# Side-chain replacements in an antibody Fv against a DUF1491 protein

The target was a DUF1491 domain-containing protein from Hyphomicrobiales.

Target sequence: MVRLTSDFWVSALIRKVEGAGGFAYLARRGAGEAGAIFVRVSGCSGRSDLYAPAPQASYDDEADGERRFQRILHEADDLAIGERMEREIRFDPDLWLVELENIGATAEFLALAPEN

Starting Fv, numbered sequentially along each chain: VH: QVQLQQSDAELVKPGASVKISCKASGYTFSMYAMHWAKQKPEQGLEWIGYIYAFFGTTKYNEKFKGKATLTADKSSSTAYMQLNSLTSEDSAVYFCKRRPLDHWGQGTTLTVSS VL: DIQMTQSPASLSVSVGETVTITCRASENIGKSLAWYQQKQGKSPQLLVYAASNLADGVPSRFSGSGSGTQYSLKINSLQSEDFGSYYCQHVSPNSYTFGGGTRLEIK

In silico complex, binder last:
């Protein structure tokens, strides 16, 4: 199955979150076809979780085509999120960052890999 | 509490440039986009663009490309909008706003008069 | 660009009446629409996001609805503090277009 482009996938996520009463924002646009997608999820505490593409989901389920995510920061402050994203951009300047607020359970919006 | 404090009203001549500021407090300025909008009484609100200071990224309404330039100073938590080649059509109130969950500045009135 | 057509442009009503303001998008915007209230001489304030969600502190007499290309803001039992201007806005990564506004005046 052909995977959605990053551009379309991000647009669909934003619409889904807003339709469910959450708030979504595109903080950084990446490469439209295949840029890696990072997601920042803000909690009510003023801290955020940061999600990155899961590294090995495509091996085990290539017919799925689903993008899977791994939490790489848990309840981090804004500066920690920023510092991590600087490192990620140095490795991959084509990445996207989407920011979500007021979404309840993240698993309703992102397919999550098992916790590492 | 989030506060956005904009610079004072400006009276300028046609052809000049002006730089309007928006100083933010009460949140981590660089980690949120700052939007700008223009309001003329007879034309309502128009979106100009935004800047996300942490990444240095900007996006502009095509109508305002070449007219507006958005910058930010992270150390002072201040966003700026420069307007060039002013004409009477640029006379308006200009607002900064932090993204949709949020706060508008009080507005800066620009009057372009010969 | 997506165009947002708002109607009516102005409306004279009495306190206690029910008001509906509409906003039409030039294409399907998937409920990516906000409503703002602006009182004379003040900055706009968010009323509704994602077409139907009330912002914090907004009285329940306000409600948003719609999908596709047609959206409405309804004000039940209008109060004296509700007079002013109202704007819709398409809010998405690709577009932040405002509607033309509706001025709500005391009859």
């Amino acid at each position: 199955m052909v995977r959605l482009t990053s551009d379309f996938w991000v647009s669909a996520l934003i619409r889904k979150v807003e339709g469910a009463g959450g708030f979504a924002y595109l903080a950084r646009r990446g490469a439209g076809e295949a840029g890696a997608i990072f997601v920042r999820v803000s909690g009510c505490s003023g801290r955020s979780d940061l999600y990155a593409p899961a590294p090995q989901a495509s091996y085990d389920d290539e017919a799925d085509g689903e993008r899977r995510f791994q939490r790489i920061l848990h309840e981090a402050d804004d500066l920690a999120i920023g510092e991590r994203m600087e490192r990620e951009i140095r490795f991959d300047p084509d990445l996207w960052l989407v920011e979500l607020e007021n979404i309840g359970a993240t698993a309703e919006f992102l397919a999550l890999a098992p916790e590492n | 509490q989030v506060q956005l404090q904009q610079s004072d009203a400006e009276l300028v001549k046609p052809g000049a440039s002006v730089k309007i500021s928006c100083k933010a407090s009460g949140y981590t300025f660089s980690m949120y986009a700052m939007h700008w909008a223009k309001q003329k009484p007879e034309q309502g609100l128009e979106w100009i663009g935004y800047i996300y200071a942490f990444f240095g990224t900007t996006k502009y309404n095509e109508k305002f490309k070449g007219k507006a330039t958005l910058t930010a100073d992270k150390s002072s938590s201040t966003a700026y909008m420069q307007l060039n080649s002013l004409t009477s059509e640029d006379s308006a109130v200009y607002f900064c706003k932090r993204r949709p969950l949020d706060h508008w500045g009080q507005g800066t009135t620009l009057t372009v008069s010969s | 660009d997506i165009q947002m057509t708002q109607s009516p442009a102005s409306l004279s009503v009495s306190v206690g009446e029910t008001v509906t303001i509409t906003c039409r998008a030039s294409e399907n915007i998937g409920k990516s629409l906000a409503w703002y209230q602006q009182k004379q001489g003040k900055s706009p304030q968010l009323l509704v996001y994602a077409a139907s969600n009330l912002a914090d502190g907004v009285p329940s007499r306000f409600s948003g609805s719609g999908s596709g290309t047609q959206y409405s803001l309804k004000i039940n039992s209008l109060q004296s503090e509700d007079f002013g201007s109202y704007y819709c806005q398409h809010v998405s990564p690709n577009s932040y277009t405002f509607g033309g506004g509706t001025r709500l005046e005391i009859k």

All structures and effects on binding described here were computed, and none was measured in the laboratory.

## CDR-H2 and the surrounding loops

The first design combined VH A33S and VH F54L. A33 had rested against target Y25, and F54 against G82 and E86 on a target helix. Predicted affinity fell sharply, and no reliable binding mode emerged. Added polarity beside Y25 or loss of the aromatic ring could have been responsible.

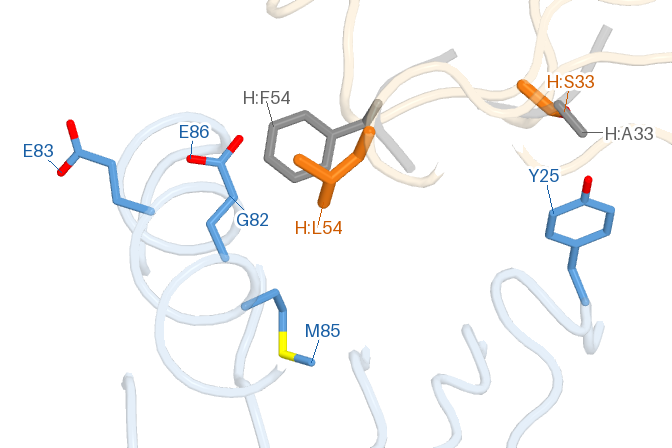
VH F54L and A33S are shown near target Y25, G82 and E86, with old side chains gray, new ones orange and target residues blue. Here and below, any dashes link polar atoms that lie close in one sampled model; the text goes by what most predictions agree on, which may be fewer bonds.

VH P100G was paired with VL P93S. The VH proline had no consistent target contact, whereas the VL proline lay against target I14 and L26. This design was predicted to bind more tightly and became the parent sequence. Both new residues only grazed the target, but VH R99 left target F23 and gained a salt bridge to target E99, while nearing the like-charged target R40. Removing the prolines may have let the loops settle more favorably.

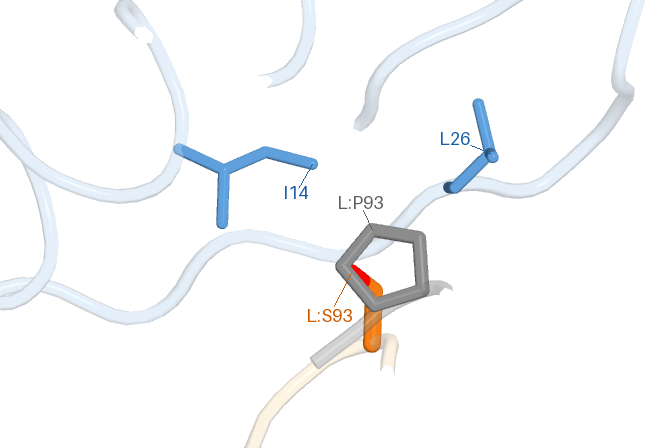
VL P93S is shown with target I14 and L26.

VH F54L, at the contact with target G82 and E86, was next combined with VL G30I, where glycine had brushed target E18 and G19. The pair came out behind in the prediction. VL I30 packed against target R15 and G19, but VH L54 kept only E86. A flat ring probably covered the helix surface at G82 better than branched leucine did.

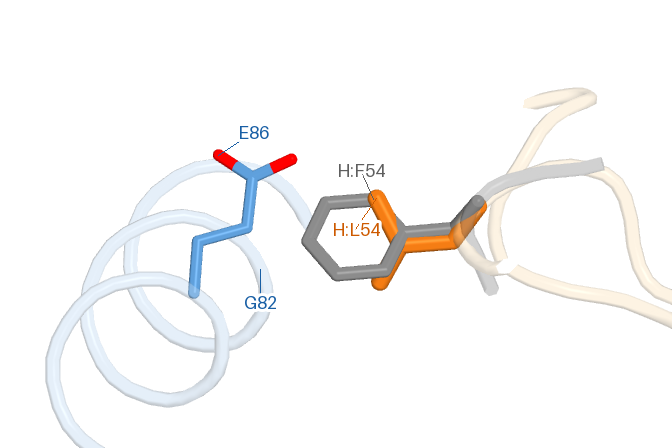
VH F54L is shown with target G82 and E86.

VH M31K and VL A50L followed. M31 had contacted target D78, I81 and G82 and hydrogen-bonded through its backbone to target R40, while A50 sat against target G21. The replacements were predicted to be strongly deleterious, and the Fv could not be placed with confidence. Lysine may have brought an unwelcome charge near R40 and I81, or leucine may have crowded G21.

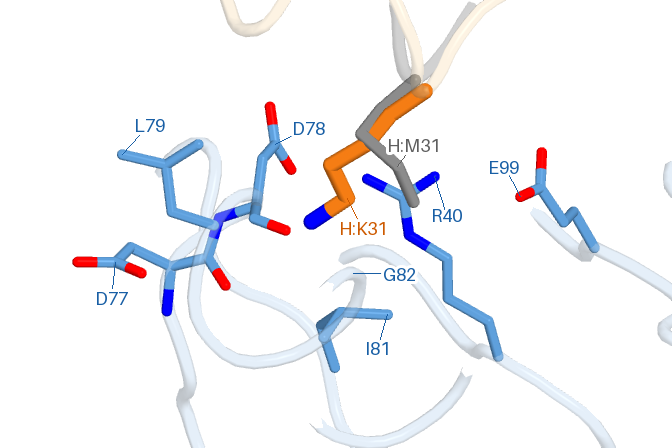
VH M31K is overlaid on the parent's pose, near target R40, D78, I81 and G82.

VH Y50W and VH Y52N altered two tyrosines that touched target Y25. Y52 also lay against target A27 and E99, hydrogen-bonding to the latter. The design was predicted to bind far more weakly. No dependable pose was available to explain this, although enlarging one ring and removing the other plausibly spoiled the fit around Y25.

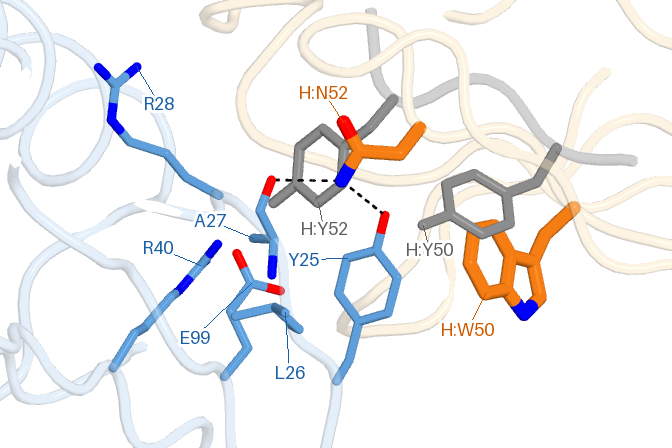
VH Y52N and Y50W are shown with target Y25, A27 and E99.

## The target strands around Y25 and E99

In the design carrying VH Y32H and VH R99Q, the old tyrosine had packed against and hydrogen-bonded to target D78. The arginine had touched target Y25 and formed salt bridges with target E99 and E101, close to target R40. The pair was predicted to be neutral, and the parent sequence was kept. VH H32 still bonded to D78, and VH Q99 hydrogen-bonded to both glutamates. Relief of the repulsion from R40 may have offset the lost salt bridges.

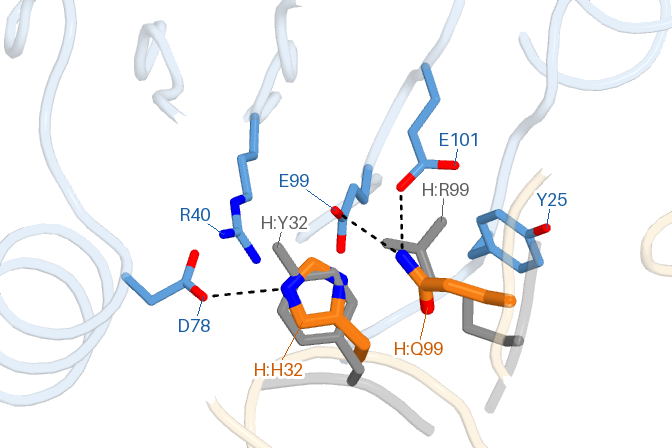
VH R99Q and Y32H are shown with target Y25, R40, D78, E99 and E101.

VH Y52L removed the ring that met target Y25, A27 and E99, and VL Y49A removed a framework tyrosine that touched target F23 and bonded to target N102. Predicted affinity fell. The Fv adopted a different pose, with VH L52 contacting only Y25 and VL A49 meeting target C44. Either tyrosine might have helped to fix the earlier orientation.

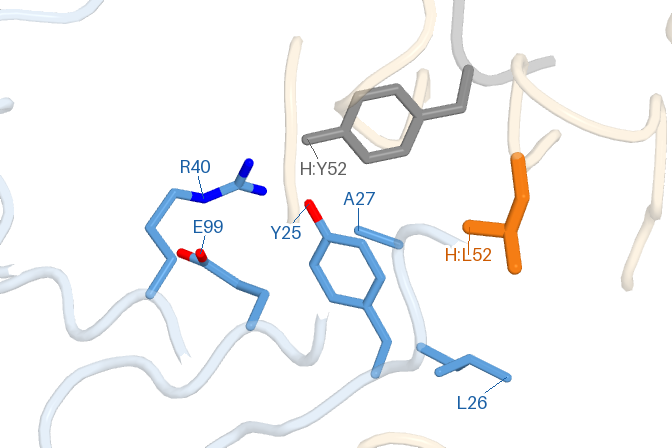
VH Y52L is shown with target Y25, A27 and E99.

VH Y32E and VH Y52R put charges in place of the tyrosines bonded to target D78 and E99, respectively. The design came out far behind in the prediction and yielded no trustworthy complex. Repulsion was a possible cause, since the glutamate would have faced D78 and the arginine would have been near target R40.

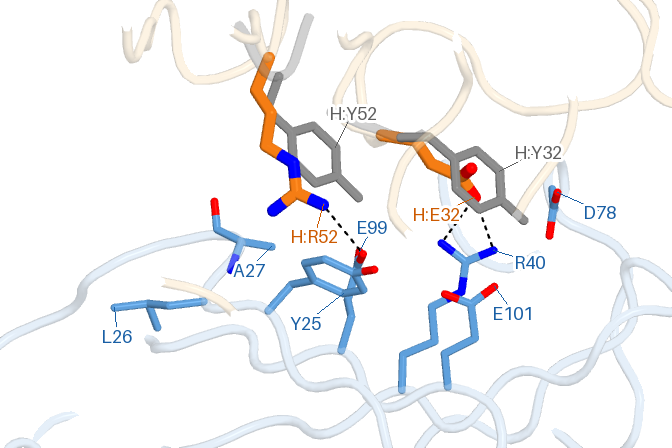
VH Y52R and Y32E are shown with target R40, D78 and E99.

VH Y52N was then combined with VH R99N, replacing two residues that both engaged target Y25 and E99. The Fv was predicted to bind more weakly. VH N52 packed against and bonded to Y25, VH N99 merely skimmed target F23 and Y25, and VH T28 lost its bond to target D78. The asparagines seemed too short to reach the target glutamates in this pose.

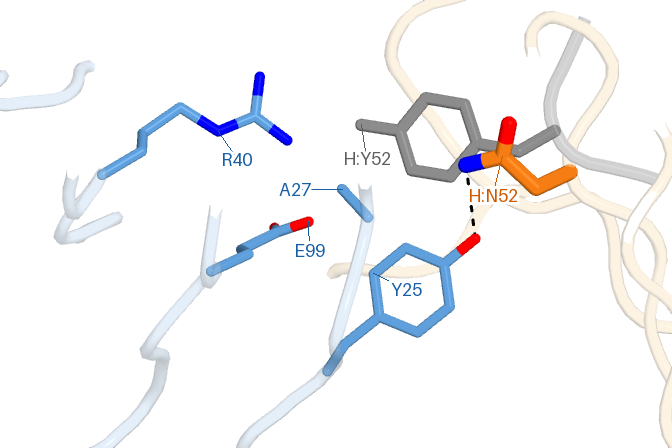
VH Y52N is shown with target Y25, A27, R40 and E99.

VH Y52Q placed a longer amide at the contact with target Y25, A27 and E99. It came with VL K31L, where lysine had no stable target partner. Predicted affinity dropped steeply, and the binding mode was uncertain. Loss of the tyrosine was the likelier cause, although an indirect effect of the VL replacement could not be excluded.

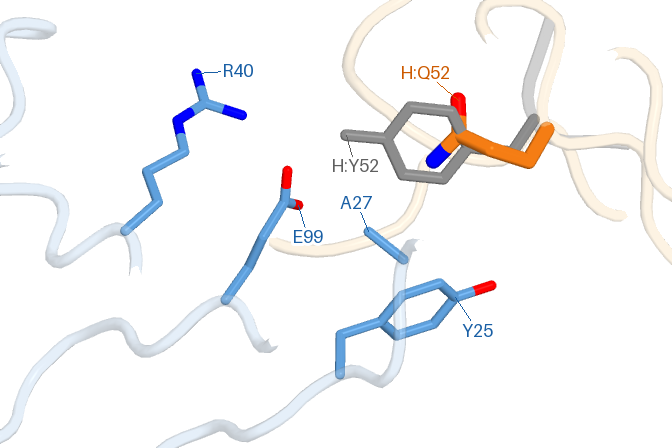
VH Y52Q is overlaid on the parent's pose, near target Y25, A27, R40 and E99.

VH Y52T changed the same contact, while VL S93P restored proline where serine had lightly touched target I14, E18 and L26. The combination was predicted to be highly deleterious and gave no convincing pose. Every design lacking VH Y52 had fared poorly, suggesting that its ring and hydroxyl together suited this site, though it was never replaced alone.

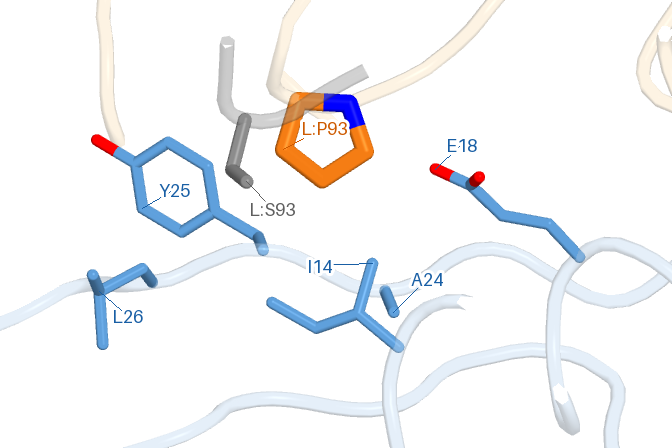
VL S93P is shown with target I14, E18, Y25 and L26.

## The VL framework and the VH loops

VH T28Q was tested with VL Y49K. T28 had packed against and hydrogen-bonded to target D78, and Y49 had engaged target F23 and N102. Predicted affinity was essentially unchanged, so neither replacement was retained. VH Q28 touched D78 without the hydrogen bond, and VL K49 made no lasting contact. Neither original side chain therefore appeared essential.

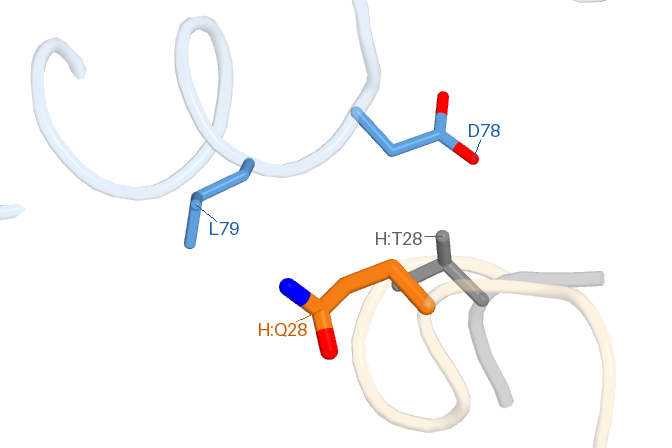
VH T28Q is shown with target D78 and L79.

VH R99S removed the arginine that bridged target E99 and E101 beside R40, and VL Y49Q replaced the tyrosine at target F23 and N102. This design was predicted to bind far more tightly and became the parent sequence. VH S99 touched target Y25 and bonded to E101, while VL Q49 barely reached N102. New hydrogen bonds joined the VH A33 backbone to target Y25, and VH Y50 to the backbone of target L26. A small, uncharged residue at VH 99 probably let the loops seat closer to the strands, although the VL replacement may have contributed.

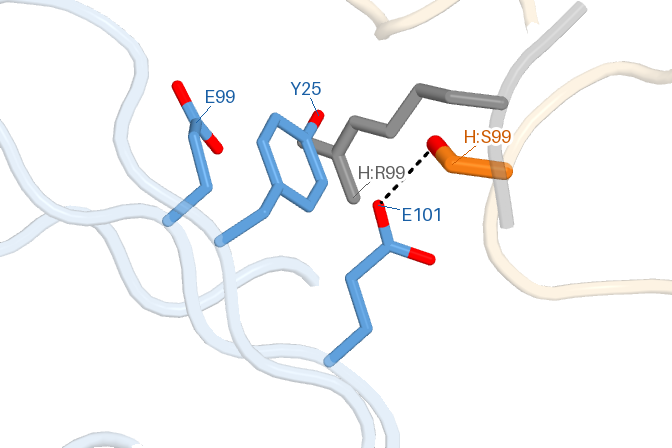
VH R99S is shown with target Y25, E99 and E101.

VH G100P and VL S93P returned both starting prolines. In the new parent sequence, G100 only brushed target F23 and E101, but S93 lay against target Y25 and bonded to target E18 through both backbone and side chain. Predicted affinity fell greatly. VH P100 contacted F23 and E101, VL P93 met only target I14, and the bond from VH A33 to Y25 disappeared. Proline has neither a backbone NH nor a hydroxyl, which could explain the lost bonds to E18.

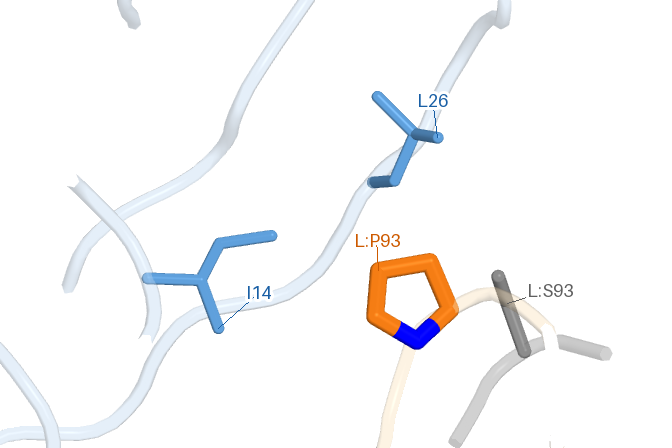
VL S93P is shown with target I14 and L26, with the parent overlaid on the new pose.

VH Y50W was next paired with VH F55R. Y50 had touched target Y25 and bonded to the target L26 backbone, while F55 nestled among target A27, R28, I89 and L97. The design finished far behind in the prediction, with no well-defined pose. Arginine was probably ill suited to a largely hydrophobic patch bordered by R28, and tryptophan lacked the tyrosine hydroxyl.

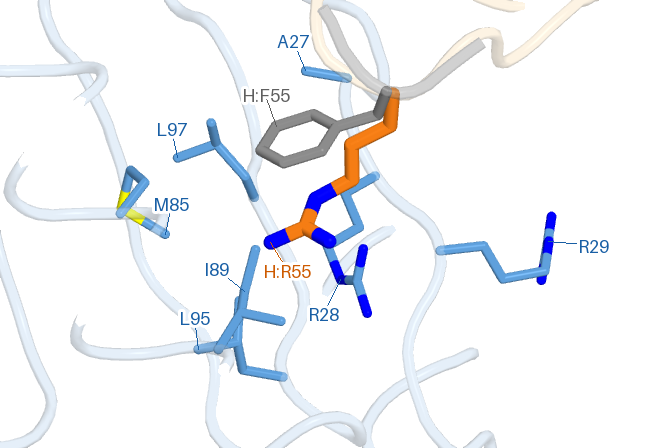
VH F55R is overlaid on the parent's pose, near target A27, R28, I89 and L97.

VH S99Q lengthened the residue contacting target Y25 and E101, and VL Q49Y restored tyrosine where glutamine had grazed target N102. Together they were predicted to be deleterious. VH Q99 bonded to target E99 instead of E101, and VL Y49 made only glancing contacts. The hydrogen bonds from VH A33 and VH Y50 were lost. Because glutamine is also uncharged, this suggested that small size mattered at VH 99.

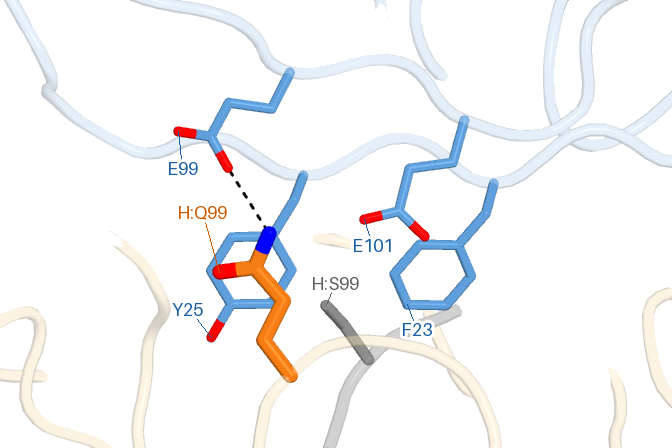
VH S99Q is shown with target F23, Y25, E99 and E101.

## CDR-H1, CDR-H3 and the VL loops

VH M31L was combined with VH G100W. M31 had packed against target R40, D78, I81 and G82, whereas G100 had scarcely reached target F23 and E101. Predicted affinity rose, and the design became the parent sequence. VH W100 lay against target F23, E101 and N102 and hydrogen-bonded to E101, and VL Y96 also gained contact with F23. VH L31 kept only the D78 contact and the backbone bond to R40. The broad indole ring was thus the more plausible source of the gain, though it was not tested separately.

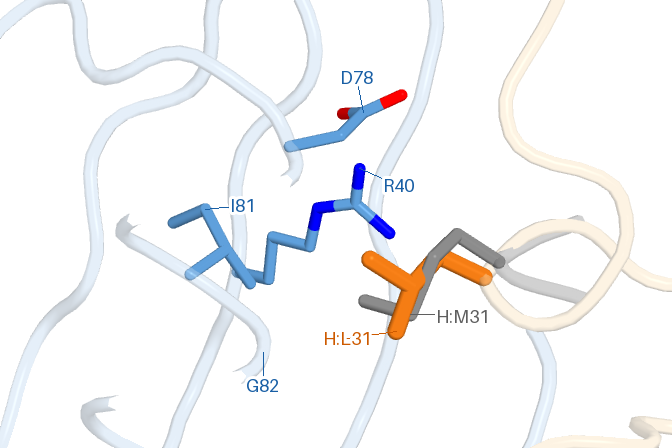
VH M31L is shown with target R40, D78, I81 and G82.

VL S32H and VL S92N enlarged two serines that lightly touched target E18, with S32 also brushing target G19. The Fv was predicted to bind much more weakly. VL H32 met target G21 and VL N92 met E18, but VL K31 lost its backbone bond to G19 and its contact with target A20. VH Y32 also lost a bond to target R40. The added bulk may have pushed CDR-L1 away from the end of the target helix.

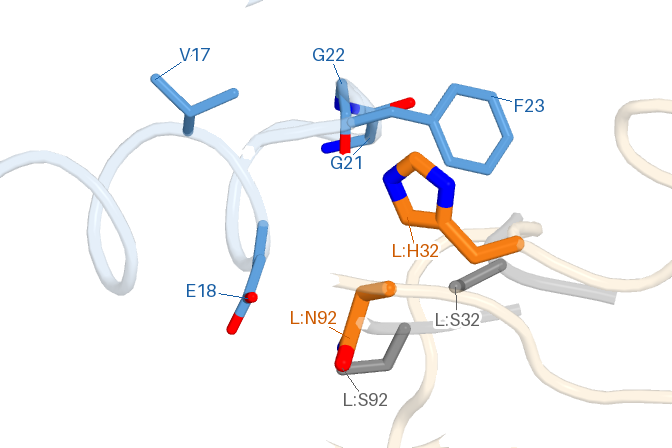
VL S32H and S92N are shown near target E18, G21 and F23, with the parent overlaid on the new pose.

## The interface as a whole

The best design carried VH M31L, R99S and P100W with VL Y49Q and P93S. It was predicted to bind far more tightly than the starting Fv, and its interface was modelled with confidence.

Best sequence: VH: QVQLQQSDAELVKPGASVKISCKASGYTFSLYAMHWAKQKPEQGLEWIGYIYAFFGTTKYNEKFKGKATLTADKSSSTAYMQLNSLTSEDSAVYFCKRSWLDHWGQGTTLTVSS VL: DIQMTQSPASLSVSVGETVTITCRASENIGKSLAWYQQKQGKSPQLLVQAASNLADGVPSRFSGSGSGTQYSLKINSLQSEDFGSYYCQHVSSNSYTFGGGTRLEIK

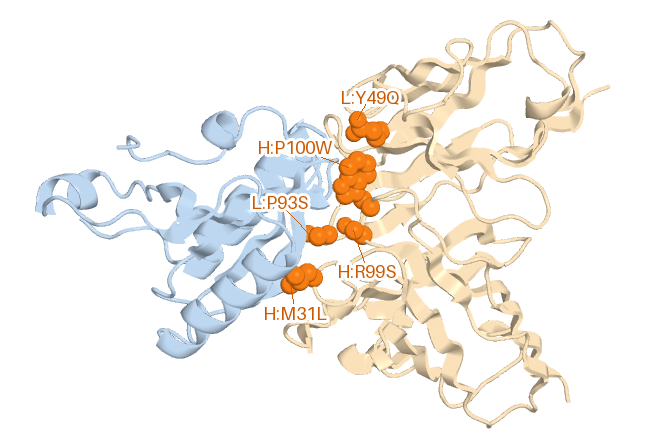
The whole complex is shown with the target pale blue, the Fv pale orange and side chains that differ from the start as orange spheres.

Because replacements came in pairs, preferences at single positions remained inferences. The predictions favored an aromatic CDR-H2, with VH Y50 and Y52 packing and hydrogen-bonding around target Y25, VH F54 against the helix at target G82, and VH F55 in the patch at target I89 and L97. In CDR-H3 they favored a small, neutral serine at VH 99 beside a tryptophan covering target F23, both bonding to target E101. They also favored uncharged residues at VH 31 and 32 near target D78, and a serine at VL 93 able to bond to target E18. VH 28 and VL 49 appeared more tolerant.

The predictions argued against removing the CDR-H2 rings, enlarging VH Y50, placing positive charge near target R40 or R28, restoring the CDR3 prolines, and adding bulk at VL 32 and 92.